Target, a receptor L-domain-containing protein from Pentatominae: MRALGKHTENRSTKMLSKGTTANLNQGNGGDYLIEINGNVLNVYGQGALRFIDRPWNTSKAKEVTTVKFSYLDFNYISLILGRVKYRFPKAENYCFVETNIYCLGQINALADIQGLTSLTIEKKGNPISEKEWRSYAIYRLSHWGLKTINESQVWTYN

Starting binder, a 66-residue minibinder: MTLEQLKKIYEIEEPGMDPEDKAELKHLMKMAEESKDDPEKYNFILSIIKAIMEEFDPEVVKRVLN

Structure prediction before any mutation:
Amino acid sequence: MRALGKHTENRSTKMLSKGTTANLNQGNGGDYLIEINGNVLNVYGQGALRFIDRPWNTSKAKEVTTVKFSYLDFNYISLILGRVKYRFPKAENYCFVETNIYCLGQINALADIQGLTSLTIEKKGNPISEKEWRSYAIYRLSHWGLKTINESQVWTYN
Amino acid sequence: MTLEQLKKIYEIEEPGMDPEDKAELKHLMKMAEESKDDPEKYNFILSIIKAIMEEFDPEVVKRVLN
């Protein structure tokens, strides 16, 4: 049927370096992956969201500074951002790849993260890229400490 | 795009806005007026106003630019 229960953490780091995680779910299904790789939490596919609260190694979770969401809908991500920040309290860099961010109103949900410093929204798979979303994101998020958007320095507010 | 062009777009789109959106845009336009001596801040505020108005009706924005 589906492969959503088949992700194993110990395969993930090497397969991510090969460029796609879809094939990492060996016979266990190719629909999701969630793993810590150094300072990065990779959250790939819709099925990964239910594992945000798995029993992570505490010292590794405290070292995560970047969360990358790939191939899942932002409207579901927005519902769990508080849980992500609770589990990964040093996470300040958030990347969105193929997440169907399409309107300025979705940017407002990112303010719930508290301490969001770097925001990356990849053009592919995020229709908001067709809009002037960067100025709006600075306007809504700079009070929370936002310093970079898509790796470009934003101007300092105040 | 000029603040006067954005005000024209506001007048066209305003009937479809709820009170919170109207208040936000009026505040932003006031901030732009107060920032005319700071070109970077002025143009930044104008880009925010434009982005919000394109969410309501991007065809109105196109018409005013033409």

The site on the target combines helical residues (L104, S135, Y136, I138, Y139, R140) with loop residues (including C103, K131, E132, W155, Y157 and N158). The binder faces it with helices 2 and 3. All structures and changes in binding described here are computed, and none is measured. Each variant is compared with the reference, the best design up to that point, which is initially the starting binder.

Variant 1 combines F44E and A51S in binder helix 3, where F44 rests against target S135, I138 and Y157, and A51 against target E132. Predicted binding is reduced, and neither swap is kept. The binder shifts: E44 hydrogen-bonds to S135 and meets W155 but leaves I138 and Y157, while S51 only grazes E132 and L104. Lost nonpolar contact is a plausible cause, though the swaps are not separated.

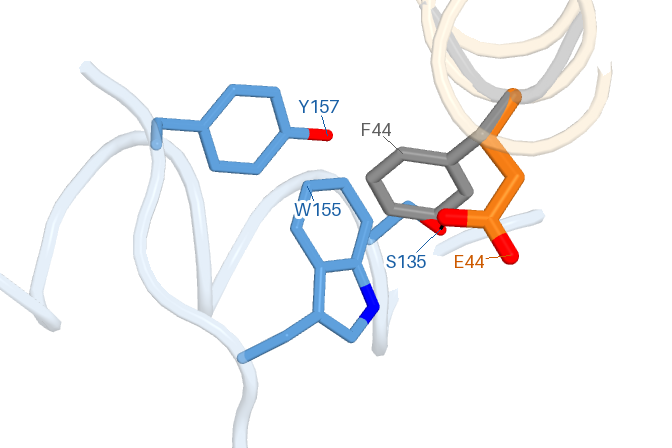
F44E with target S135, W155 and Y157, the old binder overlaid on the new pose (old side chain gray, new orange, target blue). Each close-up shows one of several predicted models, with close polar atoms joined by dashes; the text follows the consensus of the predictions, so the two can differ.

Variant 2 carries M17L, at a binder loop position with no stable contact to the target. The variant scores above the reference and replaces it. L17 makes no lasting contact either, so the interface offers no explanation.

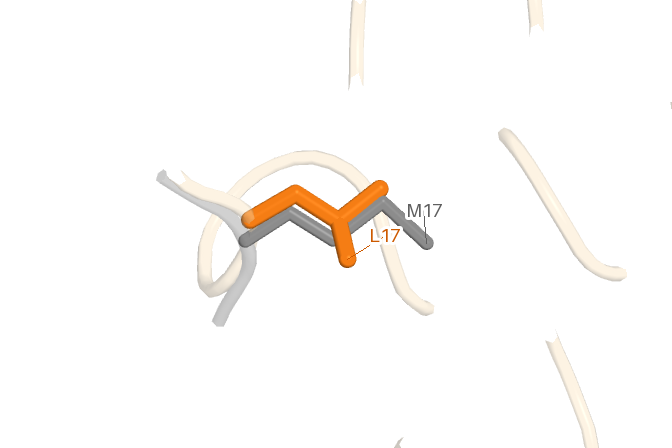
M17L, with no target residue near enough to draw.

Variant 3 pairs E24R with L28F in helix 2. Both original residues lie against target Y139, and E24 also hydrogen-bonds to it. Predicted affinity decreases sharply, and the pair is discarded. The binder can no longer be placed reliably. Arginine may be repelled by nearby target R140, or phenylalanine may crowd Y139.

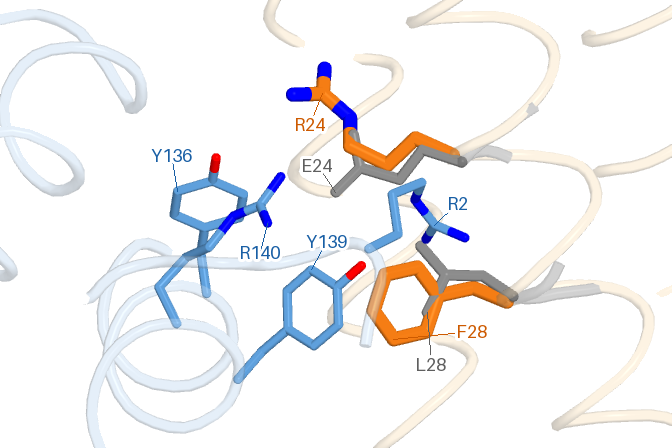
E24R and L28F overlaid on the reference pose, with target R2, Y136, Y139 and R140.

Variant 4 introduces H27Q in helix 2 and K50H in helix 3. H27 has no persistent target contact, and K50 only brushes target E132 in the current reference. The modelled interface improves, and both swaps are carried forward. The pose shifts and H50 hydrogen-bonds to E132, while Q27 stays out of contact. The shorter, less flexible histidine may hold a donor nearer the carboxylate, but this pair alone cannot assign the credit.

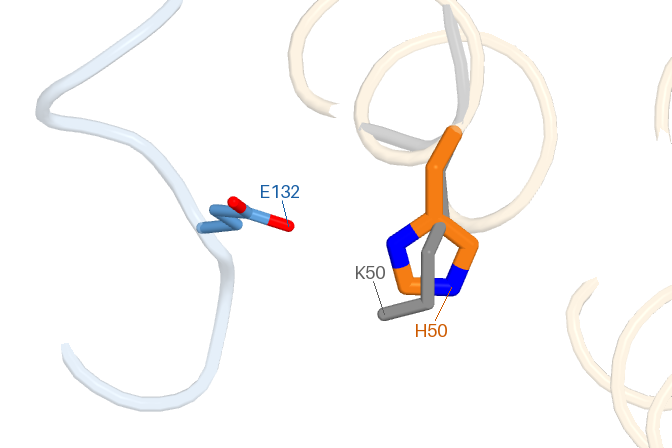
K50H with target E132, the old binder overlaid on the new pose.

Variant 5 applies F44R to the ring that contacts target S135, I138 and Y157. It scores far below the reference and is dropped. No dependable binding arrangement emerges. A charged, flexible side chain is probably a poor match for this largely nonpolar patch.

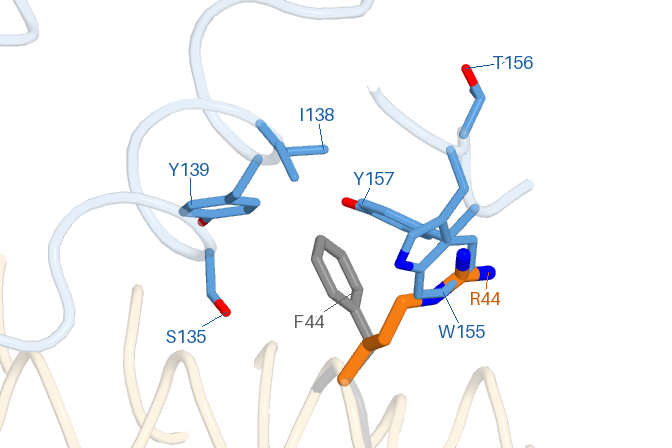
F44R overlaid on the reference pose, with target S135, I138, Y139 and W155 to Y157.

Variant 6 makes the swap I48V in helix 3, where the isoleucine sits against target S135 and Y139. Predicted affinity increases, and this becomes the reference. V48 retains both partners as the binder shifts. Binder F44 now reaches Y139 and binder E40 hydrogen-bonds to target W155, although binder S47 loses its bond to S135. Removing a methyl group may let the helix settle more snugly.

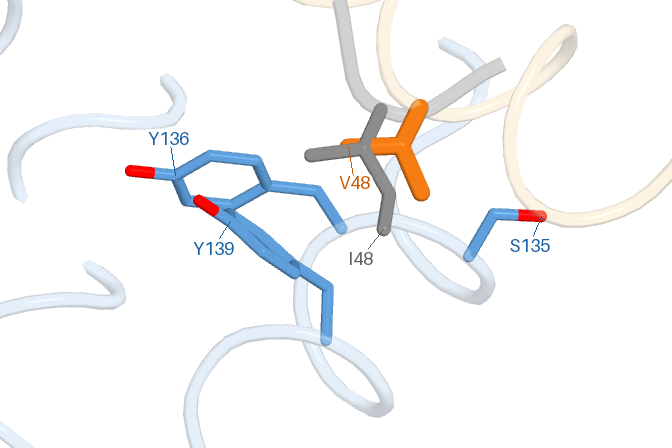
I48V with target S135, Y136 and Y139.

Variant 7 joins E20Y in helix 2 with F56W in helix 3. E20 makes marginal contact with target A3, and F56 has no steady partner on the target. The modelled interface deteriorates, so the reference stands. Neither new ring engages the target consistently, and the bond from binder H50 to target E132 disappears, which suggests an indirect effect.

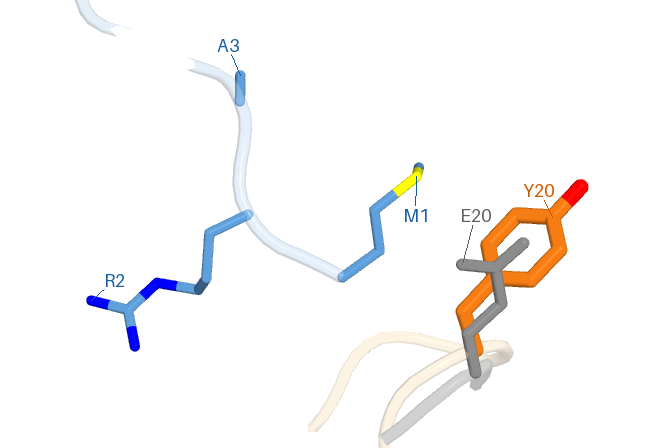
E20Y with target M1, R2 and A3.

Variant 8 takes E20Y alone, again replacing the glutamate that skims target A3. Predicted binding is improved, and Y20 enters the reference. The tyrosine forms no stable target contact, leaving the gain unexplained. The comparison does implicate F56W in the previous loss, perhaps because the larger ring disturbs the binder's own packing.

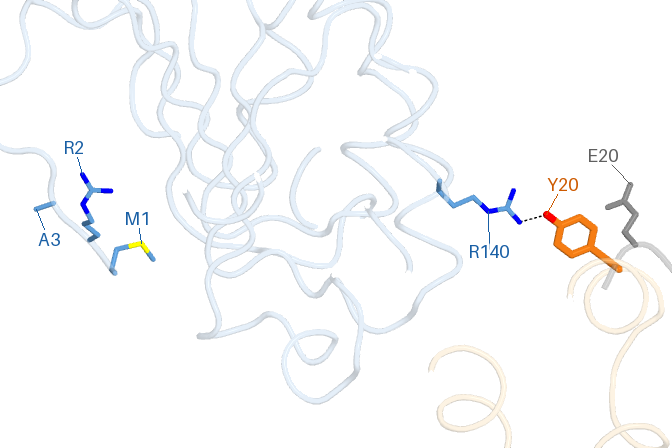
E20Y with target M1, R2, A3 and R140.

Variant 9 places E54P in helix 3, where the glutamate lies close to the like-charged target E132. Predicted binding is greatly reduced, and E54 stays. P54 has no lasting target contact, and the binder loses the hydrogen bonds from E24 to Y139 and H50 to E132, along with the contact from E55 to C103. Proline lacks a backbone NH and probably distorts the helix, outweighing any relief of repulsion.

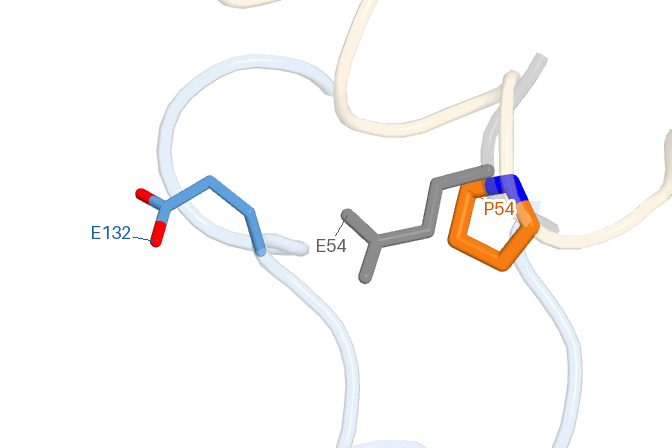
E54P with target E132.

Variant 10 shortens a helix 3 side chain with E55D. E55 lies along target C103, L104 and K131, hydrogen-bonds to the L104 backbone and forms a salt bridge with K131. The variant scores below the reference and is set aside. D55 keeps the salt bridge and touches L104, but misses the backbone bond and C103. Binder H50 also releases E132. Charge alone seems insufficient without glutamate's reach.

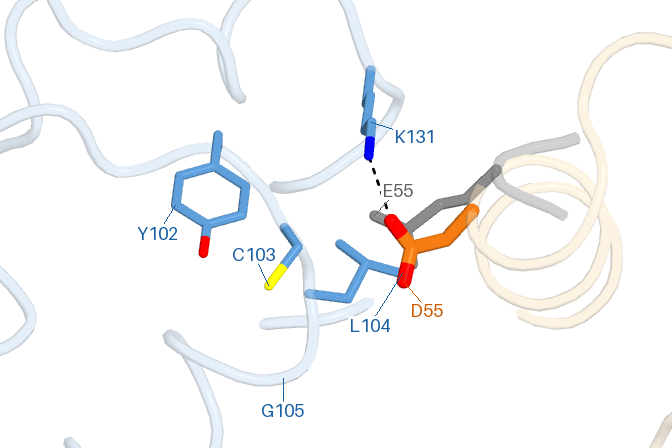
E55D with target Y102, C103, L104, G105 and K131.

Variant 11 combines Y20E and L28F in helix 2. Y20 has no regular target partner, whereas L28 leans on target Y139. The modelled interface deteriorates severely, and neither swap is retained. The binder's position becomes uncertain, as in variant 3, which shares L28F. Earlier designs dock with E20, so suspicion falls on excess bulk at position 28, although L28F is not tested alone.

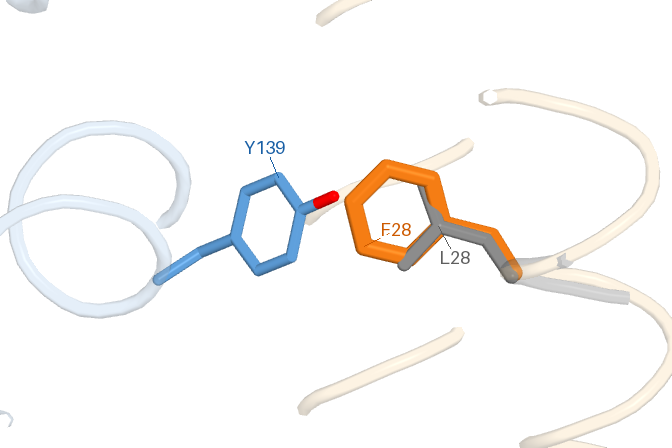
L28F overlaid on the reference pose, with target Y139.

Variant 12 couples E24Q with E55D. In the reference, E24 contacts and hydrogen-bonds to target Y139 and pairs with R140, while E55 engages C103, L104 and K131. Predicted affinity decreases steeply, and the variant is rejected. Q24 still touches Y139 but bonds to Y136 instead and cannot form the salt bridge. D55 retains only its ion pair with K131. The loss exceeds that of E55D alone, suggesting that the charge at position 24 matters.

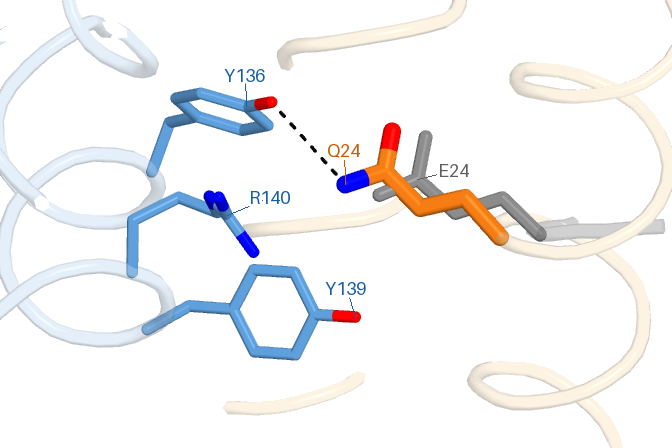
E24Q with target Y136, Y139 and R140.

Variant 13 uses E55V, replacing the glutamate that binds target K131 and the L104 backbone. It scores well below the reference, which is retained. The prediction settles on no reliable placement. Valine can supply neither the salt bridge nor the hydrogen bond, consistent with a need for both charge and length here.

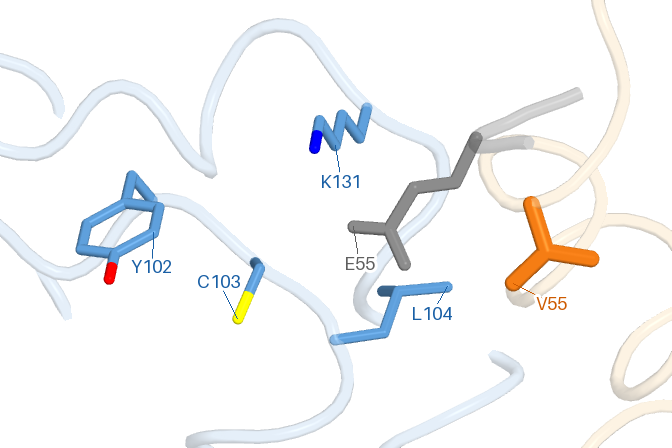
E55V overlaid on the reference pose, with target Y102, C103, L104 and K131.

Variant 14 brings together Y20D and E40I. Y20 lacks a steady target contact, and E40, in helix 3, rests on target W155. Predicted binding is reduced, and both swaps are left behind. I40 still meets W155 and D20 remains unengaged, while binder E55 loses its close packing with K131. Since tyrosine outscores glutamate at position 20, restoring an acid there may contribute, and E40I cannot be judged separately.

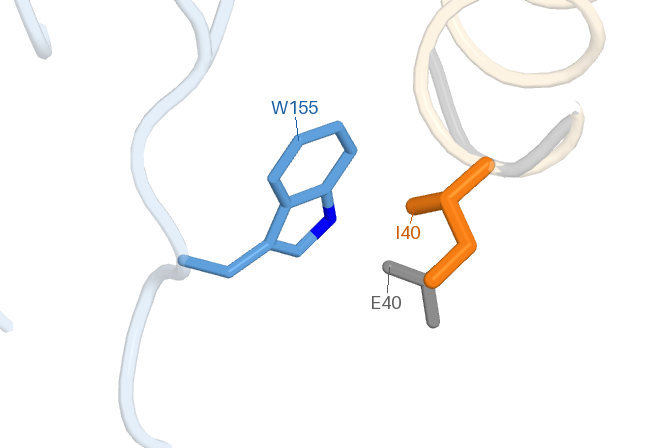
E40I with target W155, the old binder overlaid on the new pose.

Variant 15 carries K41N in helix 3. K41 lies against target W155 and hydrogen-bonds to the N158 backbone. Predicted binding is essentially unchanged, and K41 remains. N41 preserves the backbone bond and trades contact with W155 for contact with N158, so a positive charge appears unnecessary.

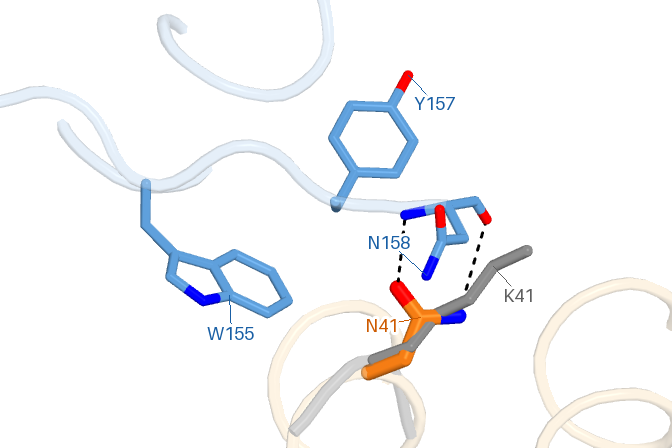
K41N with target W155, Y157 and N158.

Variant 16 introduces F44L, where the ring now spans target S135, I138, Y139, W155 and Y157. Predicted affinity decreases, and phenylalanine is kept. In a shifted pose, L44 holds S135, I138 and Y157 but loses Y139 and W155, and the hydrogen bonds from binder K41 and H50 lapse. With the glutamate and arginine variants, this suggests that the patch suits a broad aromatic face, and that hydrophobicity alone falls short.

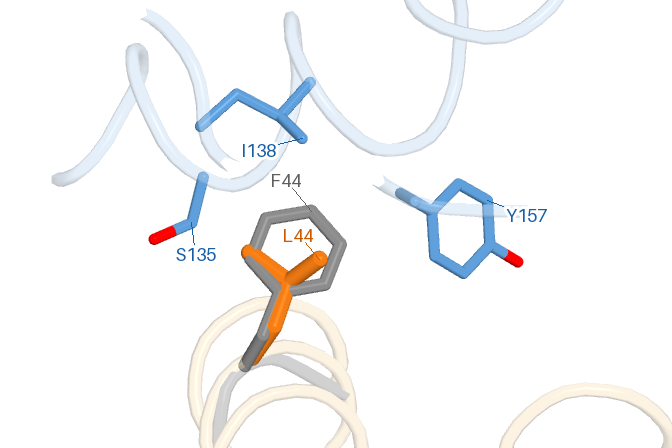
F44L with target S135, I138 and Y157, the old binder overlaid on the new pose.

Variant 17 applies H50K to the histidine that hydrogen-bonds to target E132. The modelled interface deteriorates markedly, so H50 stays. Despite its complementary charge, K50 finds no stable partner, and binder E55 packs less closely with K131. This single swap supports histidine as a contributor to the gain in variant 4.

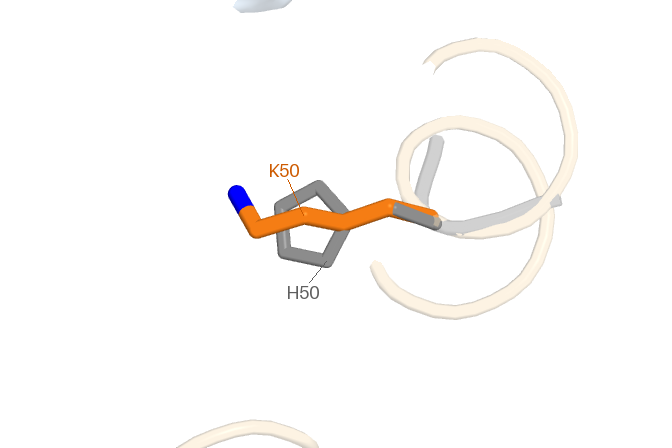
H50K, the old binder overlaid on the new pose, with no target residue near enough to draw.

Variant 18 combines K41R and E54Q. K41 contacts target W155 and the N158 backbone, and E54 sits near target E132. The variant scores far below the reference and is not adopted. R41 moves to Y157 and gives up the backbone bond. Q54 touches E132 and bonds to its backbone, but binder H50 loses its own bond to E132, binder E40 leaves W155 and binder E55 leaves C103. The new contacts apparently fail to compensate, and neither swap can be singled out.

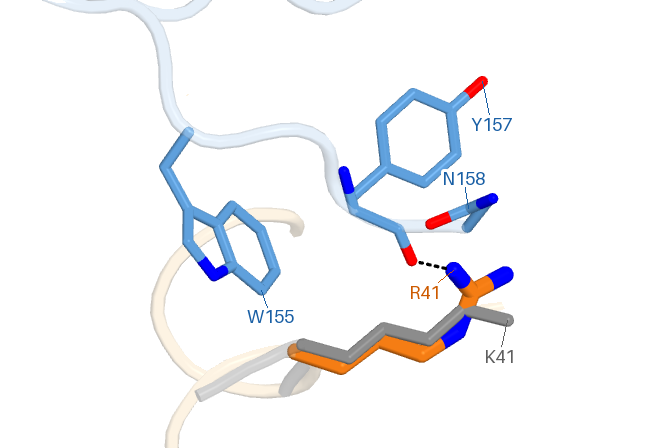
K41R with target W155, Y157 and N158.

The best design overall is variant 8, which carries M17L, E20Y, H27Q, I48V and K50H. Its interface is modelled with confidence, and its predicted binding is greatly improved over the start.

Final binder: MTLEQLKKIYEIEEPGLDPYDKAELKQLMKMAEESKDDPEKYNFILSVIHAIMEEFDPEVVKRVLN

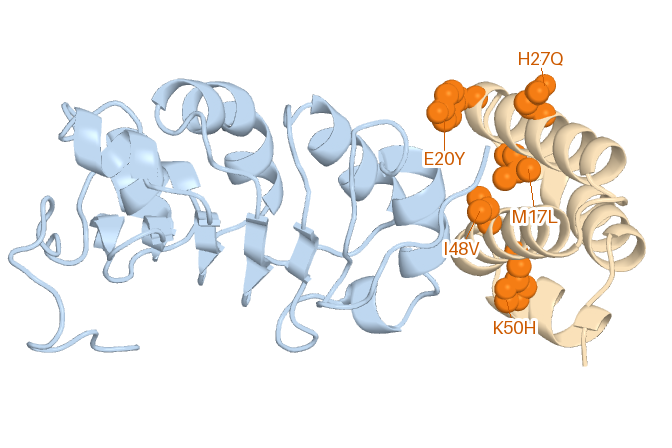
The final complex, with the target pale blue, the binder pale orange and side chains that differ from the start as orange spheres.

Against this target, the predictions favor a nonpolar center flanked by well-placed polar groups. At the center, binder F44 supplies an aromatic ring for the patch around target I138, Y139, W155 and Y157. Compact V48 and medium-sized L28 meet Y139, while A51 and I52 rest against target E132 and Y136. On the flanks, the models prefer a full-length glutamate at binder position 55 for target K131 and the L104 backbone, histidine at 50 for E132 and, on evidence from paired swaps, glutamate at 24 for Y139 and R140. Position 41 accepts lysine or asparagine, both of which bond to the N158 backbone. L17 and Y20 help for reasons the contacts do not reveal.

The predictions disfavor charged or smaller residues at 44, a shorter or nonpolar residue at 55, lysine at 50 and proline at 54 within the helix. Less certainly, they also argue against added bulk at 28 or 56 and against removing or reversing the charge at 24.